A binder for this site had to grip a helical surface where greasy and polar side chains lie side by side. Valine, isoleucine and methionine reward burial, while the glutamines, serines and threonines among them need hydrogen-bond partners if they are taken out of water. The target was an RNA polymerase sigma-70 region 4 domain-containing protein from Ruminococcus, and the binder was an 81-residue minibinder. All structures and changes in binding described here were predicted, and none was measured.

Target sequence: MTTTDEVKDYLRQAYKLDRRLQREQRKLEQLQSKVRYVSPSFEGMGGHGSDDKMSKAVADIIERTQRVQELTATYTARYGEIEQAIHSLHDDVLEEVLELRYLQYLKWDKIAERMNYTERHITRLHGIALKKMSVNVLECHP

Starting binder sequence: QSEREKKKRFFREMFQREWAFFLRMAKKAAEKGSFNSGPFLSLFLELLALSEKFQRNGNDEKSFQEFMRAVDRFKKELKKQ

The predicted pose of the binder on its target:
């Protein structure tokens, strides 16, 4: 059975994956930066004694790169699924509220500003959209 | 489907195969200590940046060709070892 809370959890998956992907990308950037910084500047540290450290750094970068690629594929697939589910409402206004909230990650005040509505009106439209989504999900599962 | 989407899918598929092969080569080279030379490290980091650019640009031909030119340079440097 699908409630509006379950619909919200479904719609939030893109945001959760985006946040995790951004975190993993920052970790990868940090690893890459360390390698660039260390390679030309640590001549006084004994030169070739860093073979083991460089091999580990490259391996860590490779592992993190593969993790980022896997998350990117997951995020892209889930984003597309959620986008299609939102478009199944066939209501331009309700779709825009959900898209701005769950695919562009805007806060309610920014959505209200963007659409030229009050926050209270946006919240009402959001409730209507979630209810329609819960019906559409139920209809797709015979 | 459009001609544009067909080309993007083609380049994405080719990229996935070359990228997997590149990562395997790089891991083995790192285990052998090949990354002590400056050319390998700089090419490796360039390839990582070009792979990200290819994804960002939507798997377009121009970004793919840049990536493949860098792969060829990496392979050539590896053969010198």
């Amino acid at each position: 059975m699908t409630t509006t809370d379950e619909v919200k959890d479904y719609l939030r998956q893109a945001y959760k994956l985006d946040r995790r992907l951004q975190r993993e990308q920052r970790k990868l950037e940090q690893l890459q930066s360390k390698v660039r910084y260390v390679s030309p500047s640590f001549e006084g540290m004994g030169g070739h004694g860093s073979d083991d450290k460089m091999s580990k750094a490259v391996a860590d970068i490779i592992e993190r790169t593969q993790r980022v690629q896997e998350l990117t594929a997951t995020y892209t697939a889930r984003y597309g699924e959620i986008e299609q589910a939102i478009h199944s409402l066939h209501d331009d206004v309700l779709e825009e509220v959900l898209e701005l909230r769950y695919l562009q990650y805007l806060k309610w005040d920014k959505i209200a500003e963007r659409m030229n509505y009050t926050e209270r009106h946006i919240t009402r439209l959001h409730g209507i959209a979630l209810k329609k989504m819960s019906v559409n999900v139920l209809e797709c599962h015979p | 489907q459009s001609e544009r989407e067909k080309k993007k899918r083609f380049f994405r598929e080719m990229f996935q195969r070359e990228w997997a092969f590149f990562l395997r080569m790089a891991k083995k080279a790192a285990e052998k200590g090949s990354f002590n030379s400056g050319p390998f490290l700089s090419l490796f980091l360039e390839l990582l940046a070009l792979s990200e650019k290819f994804q960002r640009n939507g798997n377009d031909e121009k970004s793919f060709q840049e990536f493949m030119r860098a792969v060829d340079r990496f392979k050539k440097e590896l053969k010198k070892q």

At the start, the binder's first helix laid W19 against target T65 and Q69, with a hydrogen bond to the latter, and L23 against target I62 and Q66. Binder F35 and N36, in the following loop, reached target V58 and D51, respectively. The second helix contributed L41, F44, L45 and L48, with F44 covering target V58, I61 and I62. Each round was built on the current lead and compared with it.

The first round combined K to R at position 27 with A to N at position 30. In our computational screen, the pair was predicted to strengthen binding. Both sit in the binder's first helix. K27 had only grazed target I62, whereas R27 lay against it and hydrogen-bonded to target Q66. A30 had touched target V58 and bonded to target S55 through its backbone; N30 kept the V58 contact, packed against S55 and bonded to both its side chain and its backbone. Either set of new polar contacts could have helped. Both mutations were carried forward.

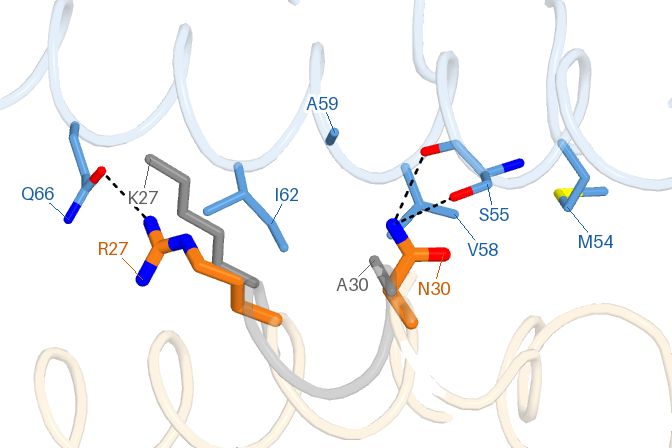
A to N at position 30 and K to R at position 27 near target S55, V58, I62 and Q66, with old side chains in gray, new ones in orange and target residues in blue. Here and below, any dashes link polar atoms that lie close in one sampled model; the description keeps to bonds found in a majority of the models.

The next round made R to H at position 27 and L to T at position 41. Seemingly, this variant's predicted affinity was lower than the current lead's. No reliable complex emerged, so the new contacts were unknown. Histidine lacks the reach that took R27 to target Q66, and threonine offers less hydrophobic surface than L41 had presented to target V35 and M54. Either could have been responsible, and neither was kept.

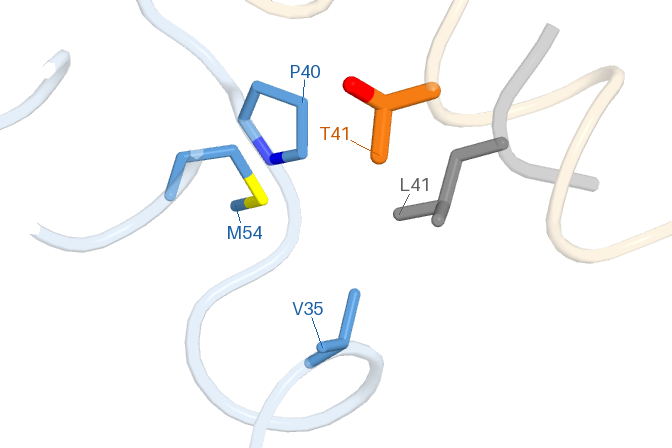
L to T at position 41, with target V35, P40 and M54.

F to Y at position 44 followed. Versus the current lead, this variant was probably the weaker binder in the model, and again its placement was uncertain. F44 had rested on target V58, I61 and I62, none of whose side chains can form a hydrogen bond. Tyrosine adds only a hydroxyl, which suggested that this patch had no room or no partner for one. F44 stayed.

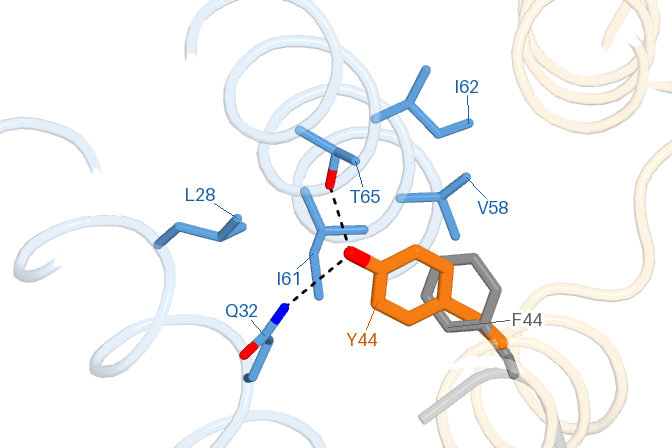
F to Y at position 44, with target residues including V58, I61 and I62.

Round four made F to V at position 40, in the binder's second helix. The modelled complex bound more tightly than that of the current lead. Neither residue made a persistent contact with the target, so the contacts did not explain the gain. V40 was carried forward.

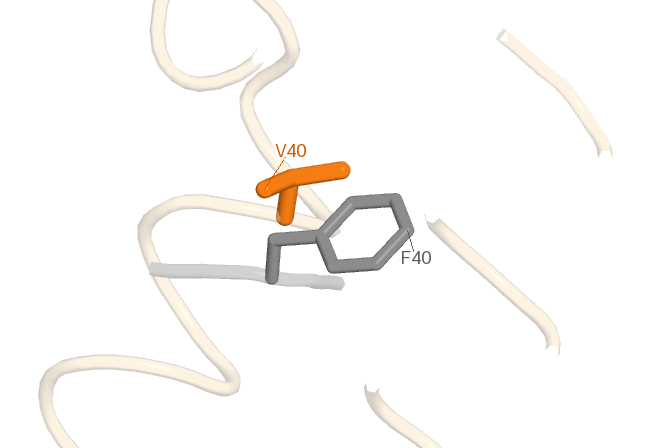
F to V at position 40, with no target residue near enough to be drawn.

Round five brought G to A at position 38, P to E at position 39 and L to Q at position 41: a probable impairment of predicted binding. G38's backbone hydrogen bond to target E43 disappeared, and position 39 stayed out of contact. Q41 still touched target M54 but no longer V35. The binder shifted, bringing its L23 onto target T65 and breaking the bond between its W19 and target Q69. As in round two, a polar residue had replaced L41, hinting at a hydrophobic preference, though neither round isolated it. All three mutations were dropped.

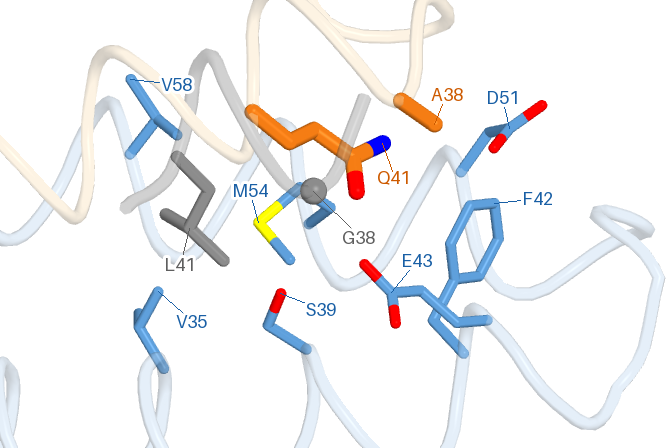
L to Q at position 41 and G to A at position 38, with target residues including V35, E43 and M54.

In round six, E to I at position 52 was predicted to strengthen binding. E52, in the second helix, had made no lasting contact, but I52 packed against target T65 and V68. A branched hydrocarbon plausibly suited the methyl groups there better than a carboxylate did. The binder also repositioned: its F15 met target Q69, its W19 packed on target Q66, and its N30 gained a hydrogen bond to target S55. In exchange, W19 lost its bond to Q69, and binder R27 let go of target I62 and Q66. This variant became the current lead.

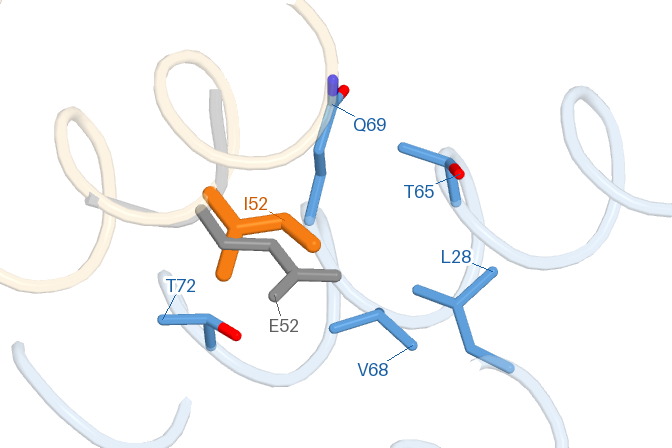
E to I at position 52, with the old binder laid onto the new pose and target residues including T65, V68 and T72.

Round seven made Q to N at position 55, further along that helix. The variant's computed affinity appeared lower than the current lead's. Q55 had spanned target Q69, T72 and A73, with a backbone hydrogen bond to target T76, while N55 touched only T72. Asparagine has the same amide on a chain one carbon shorter, so lost reach was the likely cause. Q55 stayed.

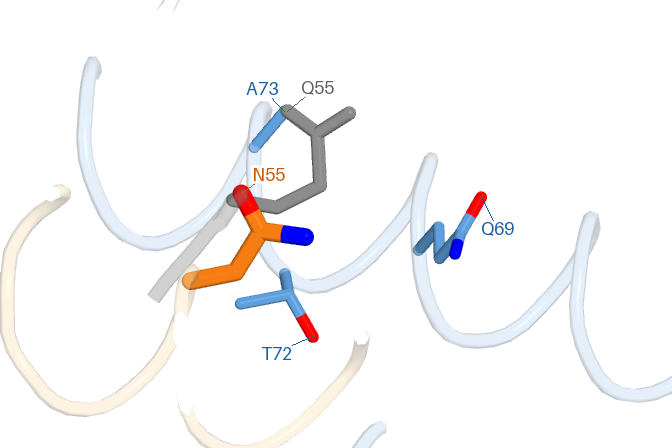
Q to N at position 55, with target Q69, T72 and A73.

Next came Q to L at position 16, in the first helix, and the model made this variant probably the weaker binder. Q16 had no regular target partner, whereas L16 packed on target T72 and A73. The binder moved, forming a salt bridge from its R9 to target E83 and placing its R12 on target T76 and its W19 on target V68. However, it gave up the three contacts that F15, W19 and N30 had gained in round six. The new arrangement was apparently worth less than the old, and it was not kept.

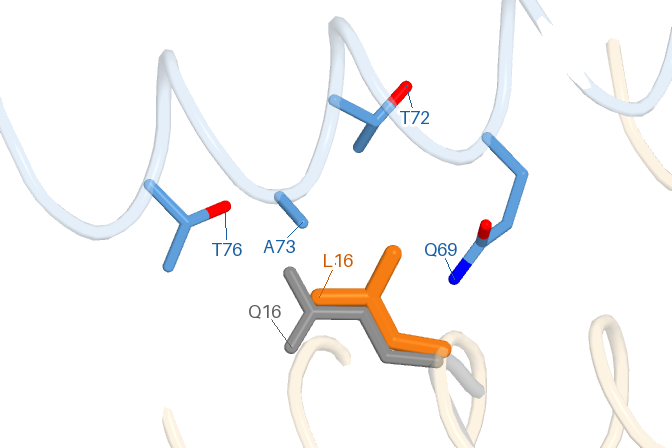
Q to L at position 16, with the old binder laid onto the new pose and target Q69, T72, A73 and T76.

Round nine paired K to R at position 8 with Q to N at position 55. The predicted complex bound less tightly than that of the current lead. Position 8 stayed clear of the target, and binder L23 picked up target Q66. N55 retained the backbone bond to target T76 this time but again missed target Q69 and A73, pointing to that packing as the more important loss. The pair was discarded.

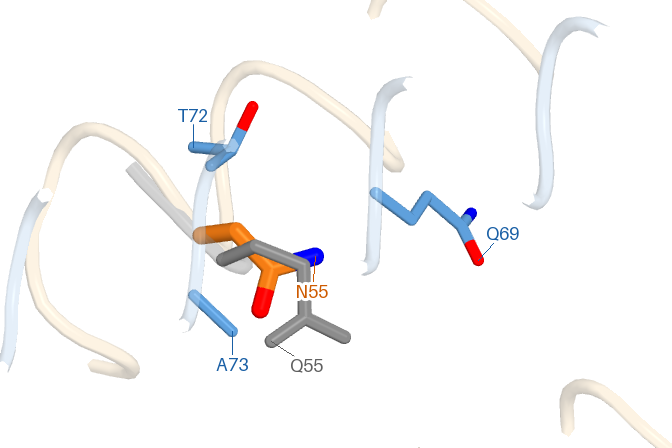
Q to N at position 55, shown with target Q69, T72 and A73.

Round ten joined Q to L at position 16 with G to R at position 38: a probable impairment, by computation. R38 merely brushed target P40, and L16 again settled on target T72 and A73. The shifted binder gained contacts from its L23 to target T65 and Q66 and from its A26 to target I62, yet lost the same three as in round eight. The current lead stood.

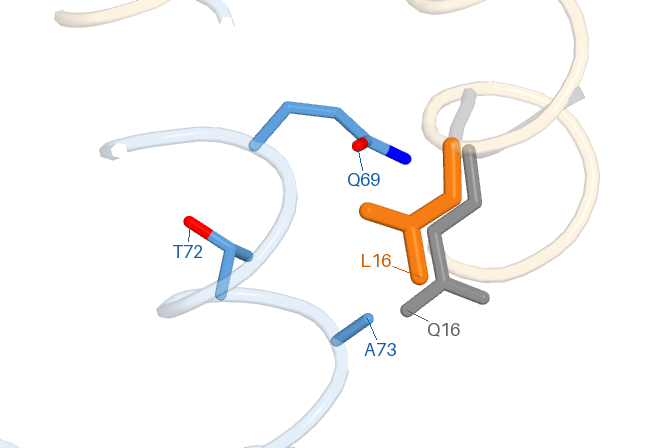
Q to L at position 16, with the old binder laid onto the new pose and target Q69, T72 and A73.

In round eleven, R to Q at position 56 was predicted to leave binding about unchanged. R56 had skimmed target T72 and T76. Q56 packed properly on T72, while its binder neighbor Q55 lost target A73. This looked like an even trade, with the positive charge contributing little, and R56 was retained.

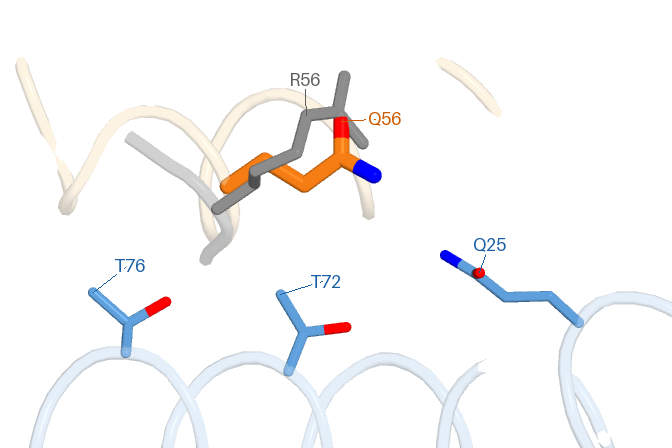
R to Q at position 56, with target Q25, T72 and T76.

Round twelve made K to R at position 8, Q to L at position 16 and S to L at position 51. Seemingly, predicted affinity fell below the current lead's. R8 remained out of contact. S51 had hydrogen-bonded to target Q69, which leucine's side chain cannot do, and L51 only glanced off target T65. L16 once more lay on target T72 and A73, with a shift and the same three losses. Since L16 had been unfavorable alone, the cost of replacing S51 was unresolved. None was adopted.

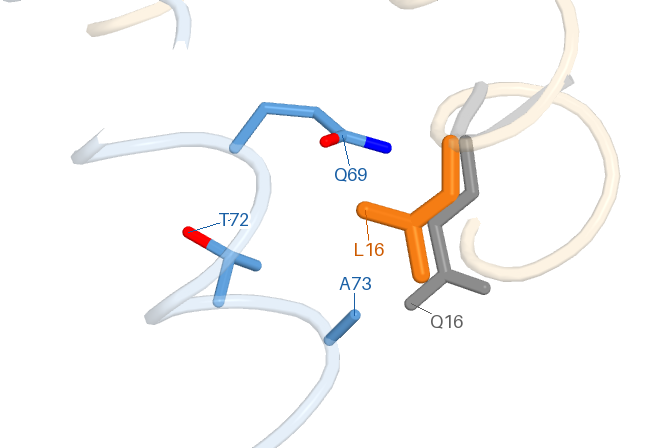
Q to L at position 16, shown beside target Q69, T72 and A73 with the old binder laid onto the new pose.

Round thirteen made I to R at position 52. Versus the current lead, the variant was probably the weaker binder in the prediction. R52 abandoned target T65 and V68 and hydrogen-bonded to target Q32. The binder shifted, and the three contacts from round six were lost, although binder R27, L41 and L45 gained target I62, M54 and V35, respectively. Charges of both signs had now fared worse than isoleucine, supporting a need for hydrophobic packing here. I52 stayed.

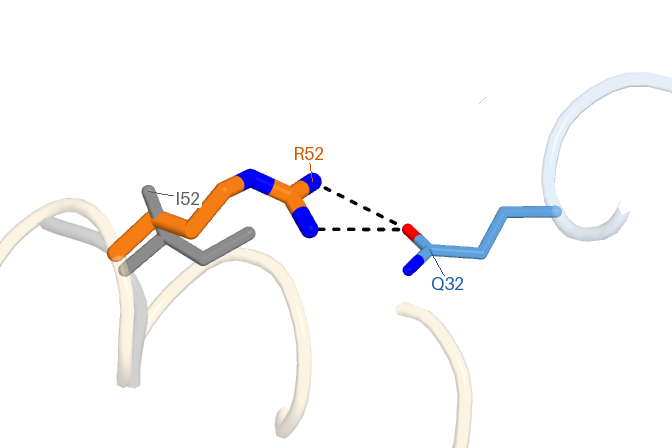
I to R at position 52, with the old binder laid onto the new pose and target Q32.

Round fourteen combined F to W at position 15, F to I at position 44 and R to N at position 56. The modelled complex bound far less tightly than that of the current lead. W15 touched target Q69 as F15 had, and N56 only grazed target Q25. I44 made no sustained contact where F44 had covered target V58, I61 and I62. Among other changes, binder W19 swapped packing on target Q66 for a hydrogen bond to Q69, and binder L45 lost target Q32. Removing the ring at position 44 was the likeliest cause, though it was not isolated. The set was dropped.

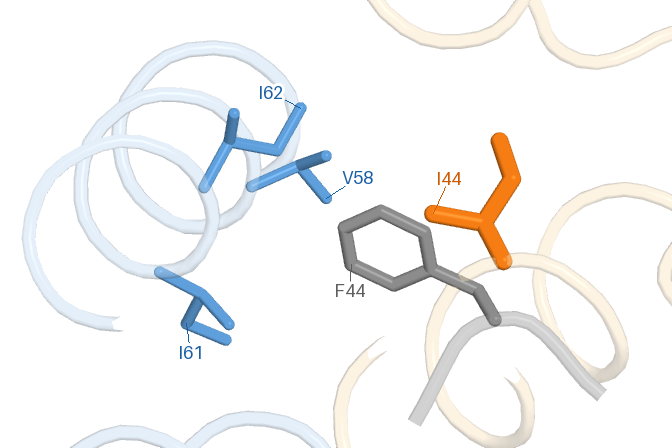
F to I at position 44, with target V58, I61 and I62.

Round fifteen made N to P at position 30, S to H at position 37 and G to R at position 38: a probable improvement in predicted binding. P30 gave up asparagine's hydrogen bonds to target S55 but packed against target M54, S55 and V58, a largely nonpolar patch that may have suited its ring. H37 and R38, like their predecessors, made no stable contact. Binder W19 gained a hydrogen bond to target Q66, and binder L23 and R27 both lay on target I62, while binder N36 lost its bond to target D51. Credit could not be assigned to any one mutation, and all three were carried forward.

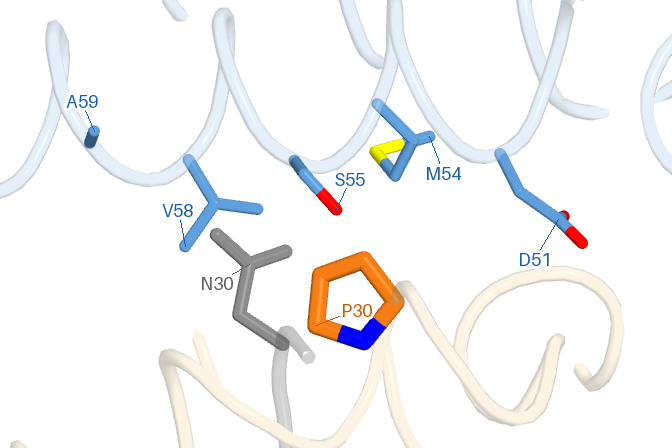
N to P at position 30, with target residues including M54, S55 and V58.

Round sixteen made E to Q at position 5, Q to N at position 55 and R to Q at position 56. In our computational screen, these were predicted to weaken binding greatly. Position 5 stayed off the target, and Q56 packed on target T72. N55 again lost target Q69 and A73. Binder L48 gained target I61, but binder W19 lost its bond to target Q66. The direction matched the earlier N55 results, although the contacts did not clearly explain the larger drop. The mutations were not kept.

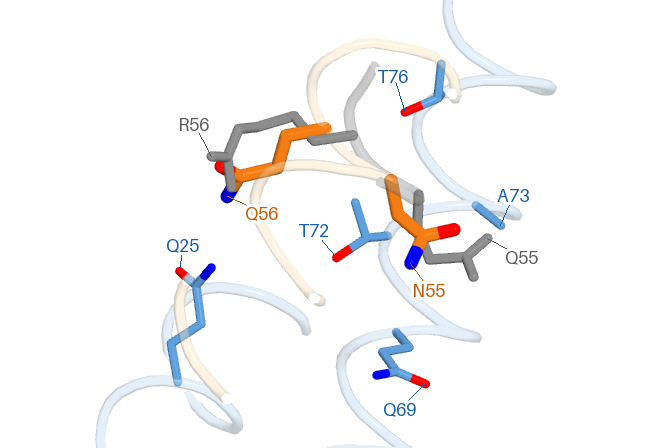
Q to N at position 55 and R to Q at position 56, with target residues including Q69, T72, A73 and T76.

The best design overall came from round fifteen and differed from the start by R27, P30, H37, R38, V40 and I52. It was predicted to bind far better than the starting design, with a confidently modelled interface.

Final binder sequence: QSEREKKKRFFREMFQREWAFFLRMARKAPEKGSFNHRPVLSLFLELLALSIKFQRNGNDEKSFQEFMRAVDRFKKELKKQ

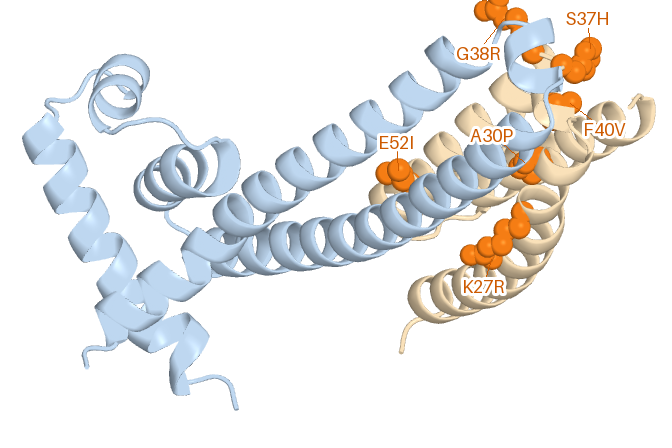
The final complex, with the target in pale blue, the binder in pale orange and the side chains that differ from the start as orange spheres.

The predictions favored a hydrophobic strip laid along the target's helices. Binder F44 covered target V58, I61 and I62, and an unadorned aromatic ring was preferred there. Binder I52 supplied nonpolar packing on target T65, V68 and T72. Binder L23 and R27 met target I62, binder P30 and F35 covered target M54 and V58, and binder L41, L45 and L48 reached target V35, Q32 and R36, and T65, respectively. Around that strip, the favored design matched the target's glutamines with polar groups: binder W19 bonded to Q66, binder S51 bonded to Q69, and binder Q55 was long enough to lie across target Q69, T72 and A73.

The predictions argued against a hydroxyl at binder position 44, a charge at 52, a shortened amide at 55, and a leucine at 16, whose new contacts came with a less favorable pose. Less firmly, because the evidence came from combined mutations, they disfavored isoleucine at 44, polar residues at 41 and the loss of S51.